# Reshaping an antibody's interface with an archaeal acylphosphatase

The target is an archaeal acylphosphatase, a small enzyme that hydrolyses acyl phosphates. Its modelled binding site spans several strands, part of a helix and nearby loops, mixing charged side chains with exposed backbone.

Target sequence: MVSKKIIVSGRVQGVFYRRFVYNYAIKLGLKGYVKNLVNGDVEIVVQGETSKINELIKECRKGPNGAYVENIELSEFEEKVFASFEIRY

Starting antibody Fv: VH: EVQLVESGGGLVQPGGSLRLSCAASGFTFGYSYDHWVRQAPGKGLEWVARISFNYGSPRYADSVKGRFTISADTSKNTAYLQMNSLRAEDTAVYYCARKVFGSSPNNPRFDYWGQGTLVTVSS VL: DIQMTQSPSSLSASVGDRVTITCRASQDIDPVLSDFVAWYQQKPGKAPKLLIYWVDNLESGVPSRFSGSGSGTDFTLTISSLQPEDFATYYCQQNYNGSYTFGQGTKVEIK

Nothing here is measured: every structure and outcome is a prediction. Numbering is sequential along each chain, not an antibody scheme.

At the start, heavy-chain aromatics lie against target Gly10, Arg11 and Asn39, while the light chain covers target Arg61 and the strand from Glu70 to Leu74. Each candidate is made from the running best, and its mutations carry forward only if it improves on that design.

## Candidate 1

Imagine tyrosine in place of heavy-chain Pro108. How would affinity compare? It is predicted to be higher, so this becomes the running best.

The proline rests against target Tyr68, whereas the tyrosine finds no lasting partner on the target. The contacts do not explain the gain.

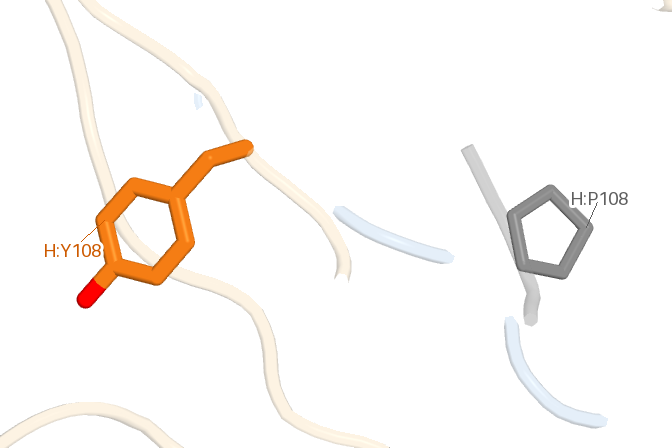
Tyrosine (orange) in place of heavy-chain Pro108 (gray), with the old binder laid onto the new pose and no target residue (otherwise blue) near enough to draw. Dashes in these pictures mark polar contacts in a single prediction; some don't hold up in repeat predictions, and the text doesn't count them.

## Candidate 2

Does glutamine in place of heavy-chain Tyr33 gain or lose affinity? Neither, by prediction, and the tyrosine stays.

Its ring lies against target Gly10 and Glu70, and it hydrogen-bonds to Gly10's backbone; glutamine only grazes Glu70. New links from heavy-chain Ser57 to target Asp41 and from heavy-chain Lys99 to target Glu70 may compensate.

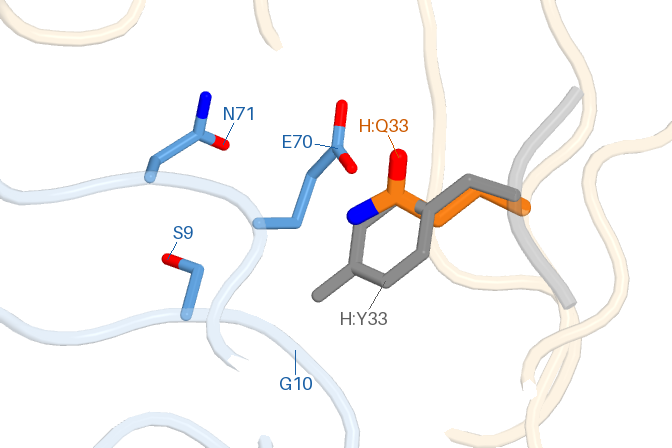
Glutamine in place of heavy-chain Tyr33, with target Ser9, Gly10, Glu70 and Asn71.

## Candidate 3

Would arginine in place of heavy-chain Phe101, with lysine and methionine in place of light-chain Asn95 and Gly98, strengthen the grip? No, the predicted grip is far weaker.

Beforehand, the phenylalanine meets target Tyr68, and both light-chain residues hydrogen-bond to target Asn71. The variant cannot be placed reliably, perhaps because longer side chains crowd that strand.

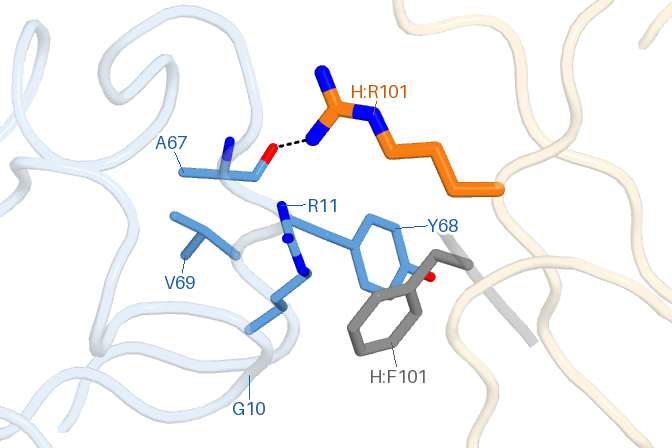
Arginine in place of heavy-chain Phe101, with target Gly10, Arg11 and Tyr68.

## Candidate 4

Do asparagine, lysine and glutamate in place of heavy-chain Ser52, Ser103 and Asn107 cost us anything? No, predicted binding improves, and all three carry forward.

The old residues touch the target lightly at most. Now the lysine's backbone hydrogen-bonds to target Arg11, the asparagine brushes target Asn39 and Gly40, and the glutamate has no steady partner. Light-chain Phe36 and Tyr53 also gain packing, so the benefit may be partly indirect.

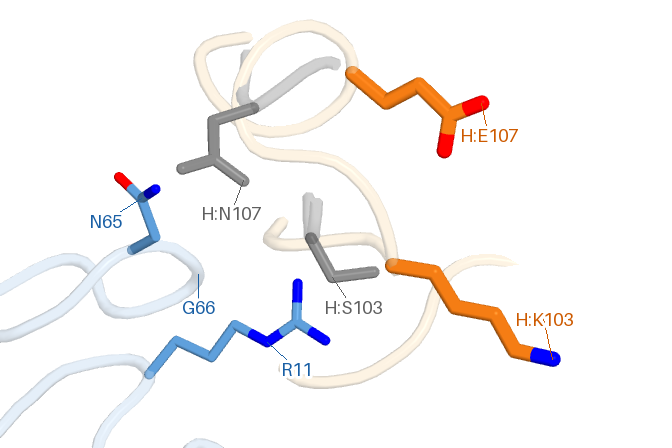
Lysine and glutamate in place of heavy-chain Ser103 and Asn107, with target Arg11, Asn65 and Gly66.

## Candidate 5

With glycine and arginine in place of heavy-chain Ser57 and Pro105, and glutamate in place of light-chain Asp35, is binding tightened or loosened? Tightened, the prediction suggests, giving a new running best.

Where proline merely skims target Gly66, arginine hydrogen-bonds to the backbone of target Lys62 and Gly63. Its long, donor-rich side chain suits exposed carbonyls, which may outweigh losing the serine's bond to target Asp41. Glutamate preserves the salt bridge to target Arg61.

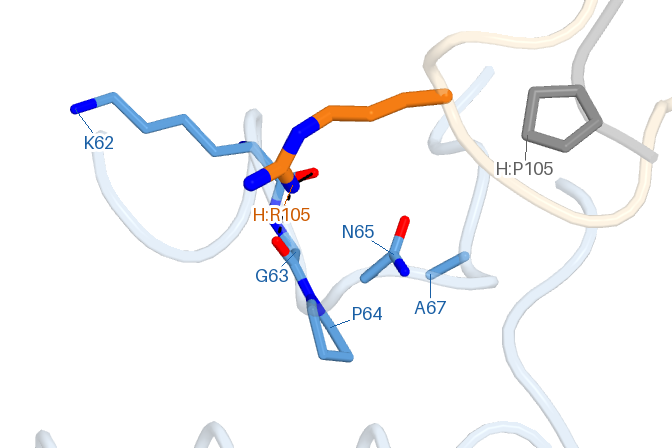
Arginine in place of heavy-chain Pro105, with target Lys62, Gly63 and Asn65 and the old binder laid onto the new pose.

## Candidate 6

Is binding better with methionine in place of heavy-chain Arg105, and tryptophan and tyrosine in place of light-chain Ser34 and Asn97? No, it is predicted to be far worse.

Methionine cannot donate arginine's hydrogen bonds, and tyrosine loses asparagine's bonds to target Asn71, Ile72 and Leu74. Tryptophan lacks even serine's faint contact with target Arg61. Giving up polar anchors probably explains the drop.

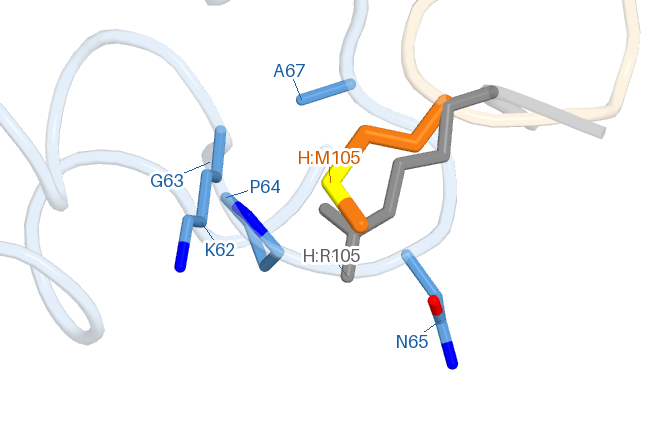
Methionine in place of heavy-chain Arg105, with target Lys62, Gly63 and Asn65.

## Candidate 7

Picture leucine in place of heavy-chain Tyr31, with serine and asparagine in place of light-chain Phe36 and Gly98. How would affinity compare? It is computed to be far lower.

No dependable arrangement emerges. The tyrosine normally covers target Gly10 and Arg11, and the glycine's backbone bonds to target Asn71. The phenylalanine spans target Arg61, Val69, Glu70 and Ile72, a surface serine is probably too small to cover.

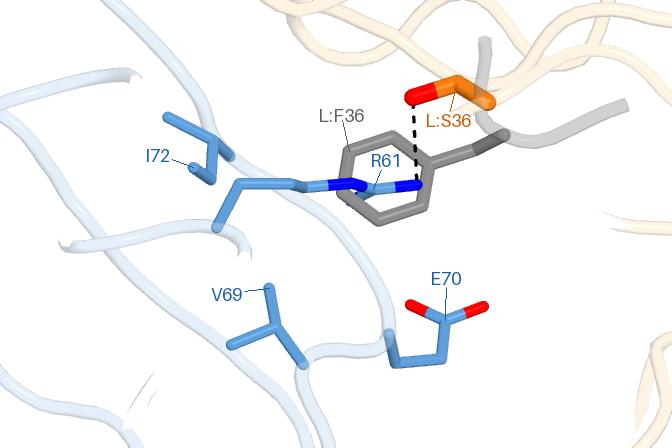
Serine in place of light-chain Phe36, with target Arg61, Val69, Glu70 and Ile72.

## Candidate 8

Is affinity gained or lost with aspartate and valine in place of heavy-chain Tyr33 and Tyr55, and aspartate in place of light-chain Ser34? Much predicted affinity is lost.

The new contacts are uncertain. The heavy-chain aspartate may repel target Glu70, and valine may fall short of target Asn39 and Gly40, which the tyrosine reaches.

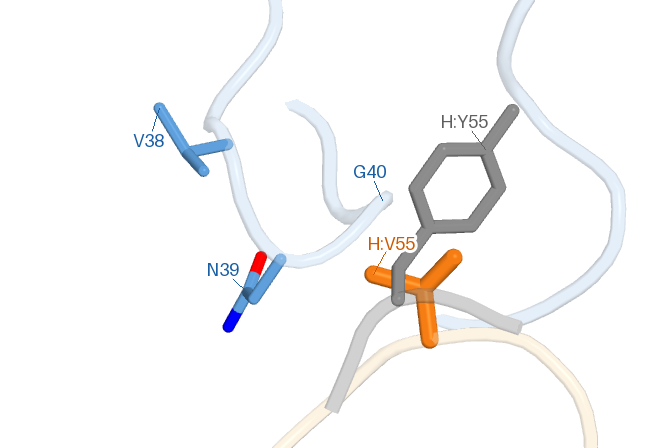
Valine in place of heavy-chain Tyr55, with target Val38, Asn39 and Gly40.

## Candidate 9

Would phenylalanine and lysine in place of heavy-chain Tyr31 and Tyr33, with asparagine in place of light-chain Tyr96, strengthen the hold? No, the modelled hold weakens greatly, with no trustworthy fit.

Both heavy-chain tyrosines hydrogen-bond to the backbone of target Gly10, while the light-chain one only brushes target Asn71 and Ile72. Removing Gly10's partners together may be too much.

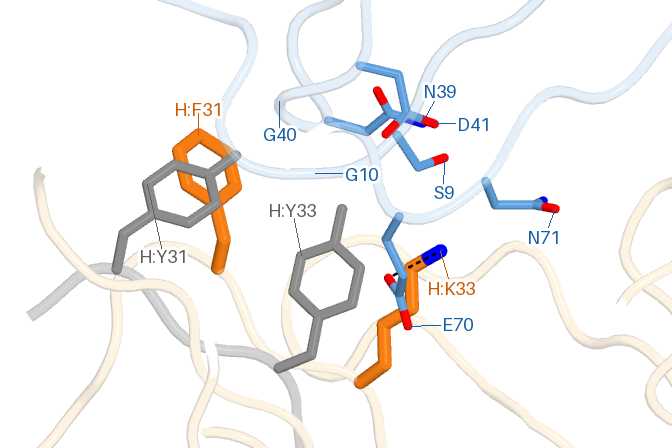
Phenylalanine and lysine in place of heavy-chain Tyr31 and Tyr33, with target Ser9, Gly10 and Glu70.

## Candidate 10

Is there a cost to glutamine, glycine and serine in place of heavy-chain Asp34, Lys103 and Asn106? Yes, predicted binding falls steeply, and the complex becomes uncertain.

Of the originals, only the lysine touches the target, faintly, so contacts do not explain this. These residues may support loop shape.

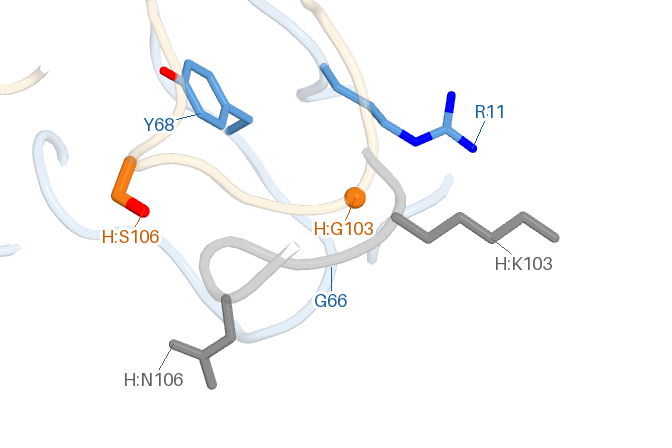
Glycine and serine in place of heavy-chain Lys103 and Asn106, laid onto the earlier pose, with target Arg11, Gly66 and Tyr68.

## Candidate 11

With tryptophan and leucine in place of heavy-chain Gly56 and Gly57, and aspartate in place of light-chain Ser99, does binding tighten or loosen? It is predicted to loosen sharply.

The glycines skim target Asn39, and the serine's backbone bonds to target Asn71. The variant has no convincing placement; bulk may not fit this glycine-rich turn.

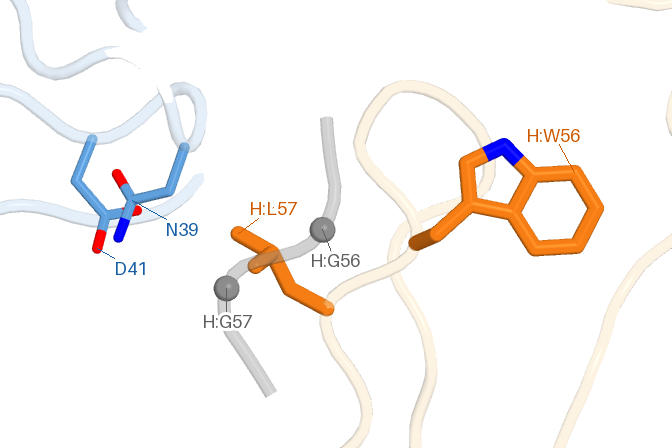
Tryptophan and leucine in place of heavy-chain Gly56 and Gly57, with target Asn39 and Asp41.

## Candidate 12

Does binding improve with threonine and glutamine in place of heavy-chain Asn52 and Arg105, and tryptophan in place of light-chain Leu33? No, it is computed to be far worse.

Without a reliable structure, we can only infer why. Glutamine lacks arginine's reach toward target Lys62 and Gly63, and tryptophan may overfill leucine's spot against target Ile72 and Leu74.

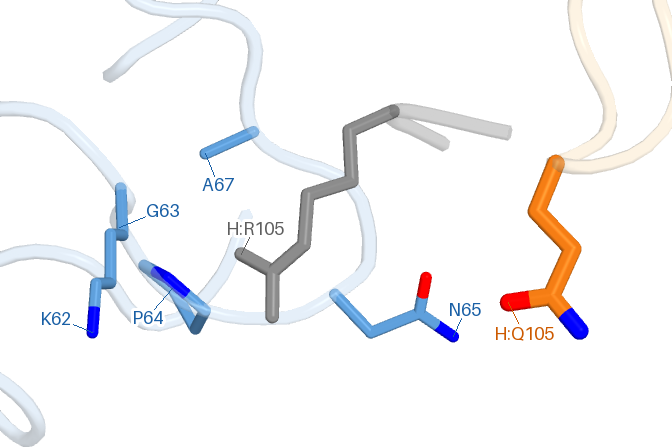
Glutamine in place of heavy-chain Arg105, laid onto the earlier pose, with target Lys62, Gly63 and Asn65.

## Candidate 13

Suppose phenylalanine, leucine and proline stand in place of heavy-chain Tyr31, Phe101 and Arg105. How does affinity compare? It is predicted to be lower.

The new phenylalanine keeps tyrosine's packing but, lacking a hydroxyl, drops the bond to target Gly10. Leucine retains target Gly10, Arg11 and Tyr68, though not Glu70. Proline releases target Lys62 and Gly63. The missing hydrogen bonds are a plausible cause.

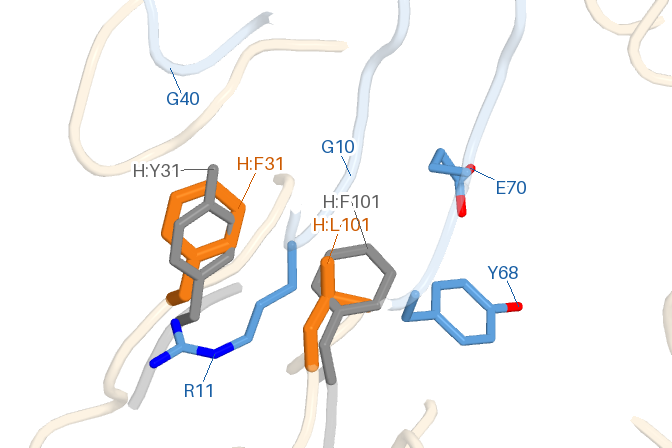
Phenylalanine and leucine in place of heavy-chain Tyr31 and Phe101, with target Gly10, Arg11, Tyr68 and Glu70.

## Candidate 14

Do proline and histidine in place of heavy-chain Tyr31 and Tyr55, with proline in place of light-chain Tyr100, gain or lose affinity? They lose a great deal, by prediction.

These tyrosines engage target Gly10, Asn39 and Glu70 respectively. Without them no clear docking emerges, and the prolines may also distort their loops.

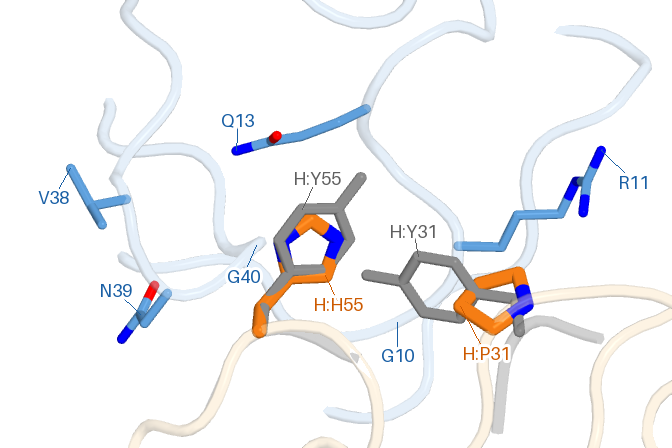
Proline and histidine in place of heavy-chain Tyr31 and Tyr55, with target Gly10, Arg11, Asn39 and Gly40.

## Candidate 15

Would tryptophans in place of heavy-chain Tyr31 and Arg105, with tyrosine in place of light-chain Gly98, firm up the grip? No, the modelled grip is much weaker.

The new tyrosine adds packing and a hydrogen bond to target Asp41. The tryptophans, however, forfeit bonds to the backbone of target Gly10, Lys62 and Gly63, and heavy-chain Arg59 loses its salt bridge to target Asp41. Added bulk apparently cannot compensate.

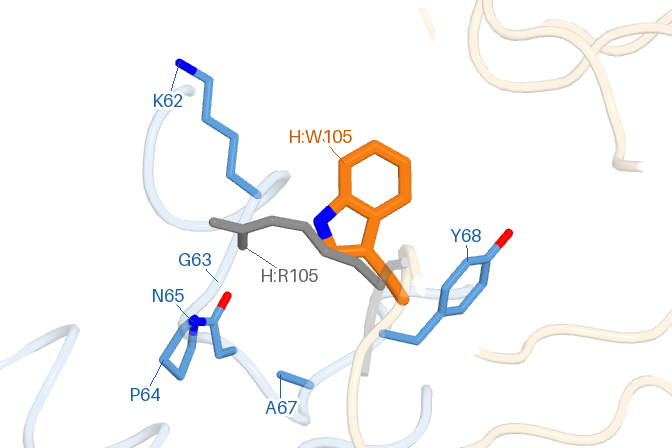
Tryptophan in place of heavy-chain Arg105, with target Lys62, Gly63 and Ala67.

## Candidate 16

Do threonine and leucine in place of heavy-chain Pro58 and Phe101, with phenylalanine in place of light-chain Val37, cost any binding? No, predicted binding rises, and all three are kept.

Leucine again covers target Gly10, Arg11 and Tyr68. The other positions have no steady target contact before or after, but may adjust the loops: heavy-chain Gly57 and Arg105 now pair backbone to backbone with target Asn39 and Ala67, respectively.

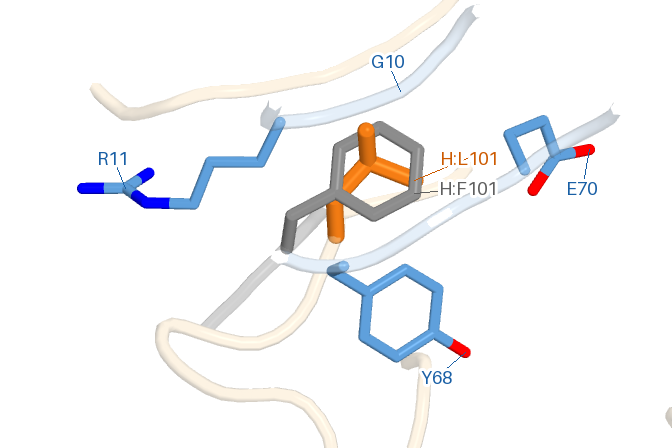
Leucine in place of heavy-chain Phe101, with target Gly10, Arg11, Tyr68 and Glu70.

## Candidate 17

With asparagine and serine in place of heavy-chain Tyr55 and Gly57, and aspartate in place of light-chain Glu35, is binding tighter or looser? Far looser, as predicted here.

Aspartate still pairs with target Arg61. The likelier trouble is around target Asn39, where both the tyrosine's packing and the glycine's backbone bond dwindle to glancing contact.

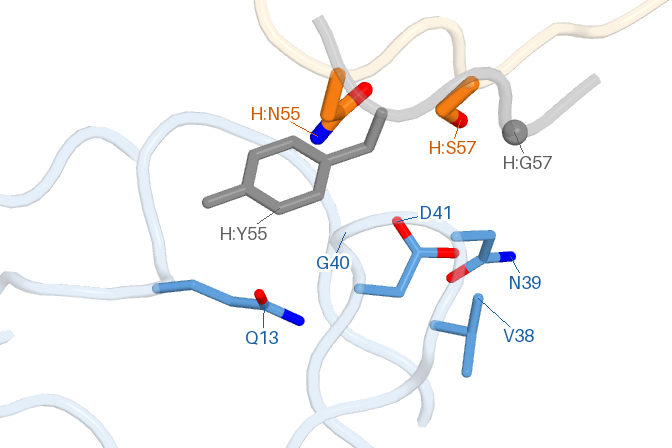
Asparagine and serine in place of heavy-chain Tyr55 and Gly57, with target Gln13, Asn39, Gly40 and Asp41.

## Candidate 18

Is binding better with glutamine in place of heavy-chain Arg50, and alanine and phenylalanine in place of light-chain Phe36 and Tyr53? No, it is expected to be far worse.

Glutamine gains a hydrogen bond to target Asn71, and the new phenylalanine loses a faint touch on target Tyr68. Alanine gives up broad packing across target Arg61 and Val69 through Ile72, probably the larger loss.

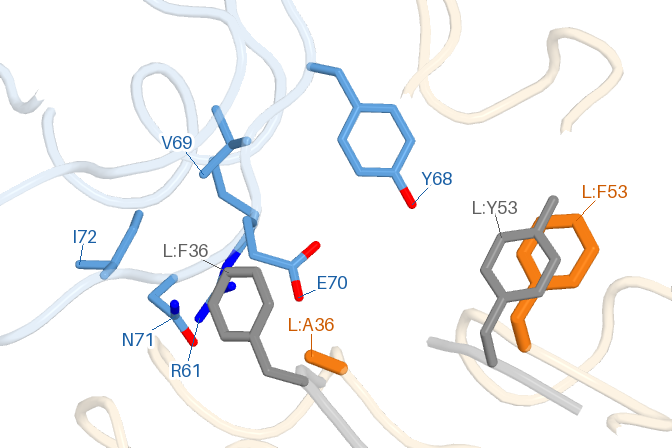
Alanine and phenylalanine in place of light-chain Phe36 and Tyr53, with target Arg61, Tyr68, Val69 and Ile72.

## What the predictions favor

Candidate 16 is the best overall and is predicted to bind far better than the start. It also carries the mutations of candidates 1, 4 and 5.

Final sequence: VH: EVQLVESGGGLVQPGGSLRLSCAASGFTFGYSYDHWVRQAPGKGLEWVARINFNYGGTRYADSVKGRFTISADTSKNTAYLQMNSLRAEDTAVYYCARKVLGKSRNEYRFDYWGQGTLVTVSS VL: DIQMTQSPSSLSASVGDRVTITCRASQDIDPVLSEFFAWYQQKPGKAPKLLIYWVDNLESGVPSRFSGSGSGTDFTLTISSLQPEDFATYYCQQNYNGSYTFGQGTKVEIK

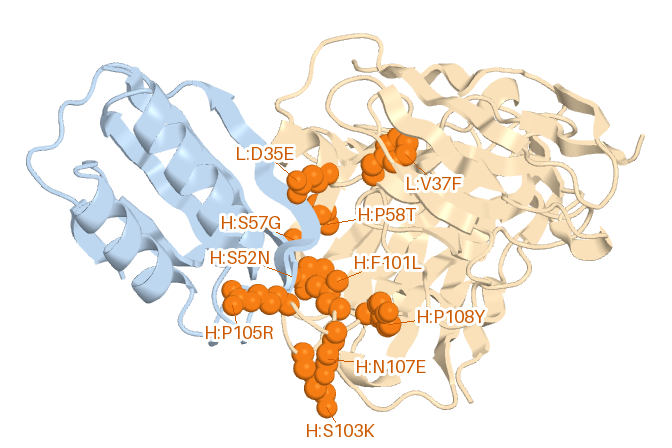
The final complex, with the target pale blue, the binder pale orange and side chains that differ from the start as orange spheres.

Most mutations come in groups, so preferences at single positions are inferences. On the heavy chain, the predictions favor Arg105 donating hydrogen bonds to the target's Gly63–Ala67 loop, Tyr31 against target Arg11, and Tyr55 with a small Gly57 beside target Asn39. Heavy-chain Arg59 and Arg109 supply positive charge for target Asp41, Glu73 and Glu70. Heavy-chain position 101 accepts hydrophobic leucine or phenylalanine, and position 33 accepts tyrosine or neutral glutamine.

On the light chain, they favor a broad aromatic at 36, an acid at 35 for target Arg61, leucine at 33 against target Ile72 and Leu74, and asparagine at 97 for the backbone of target Leu74.

They disfavor shrinking light-chain Phe36 or heavy-chain Tyr55, charging heavy-chain position 33, loading interface glycines with bulk, and trading hydrogen bonds to the target's backbone for hydrophobic side chains.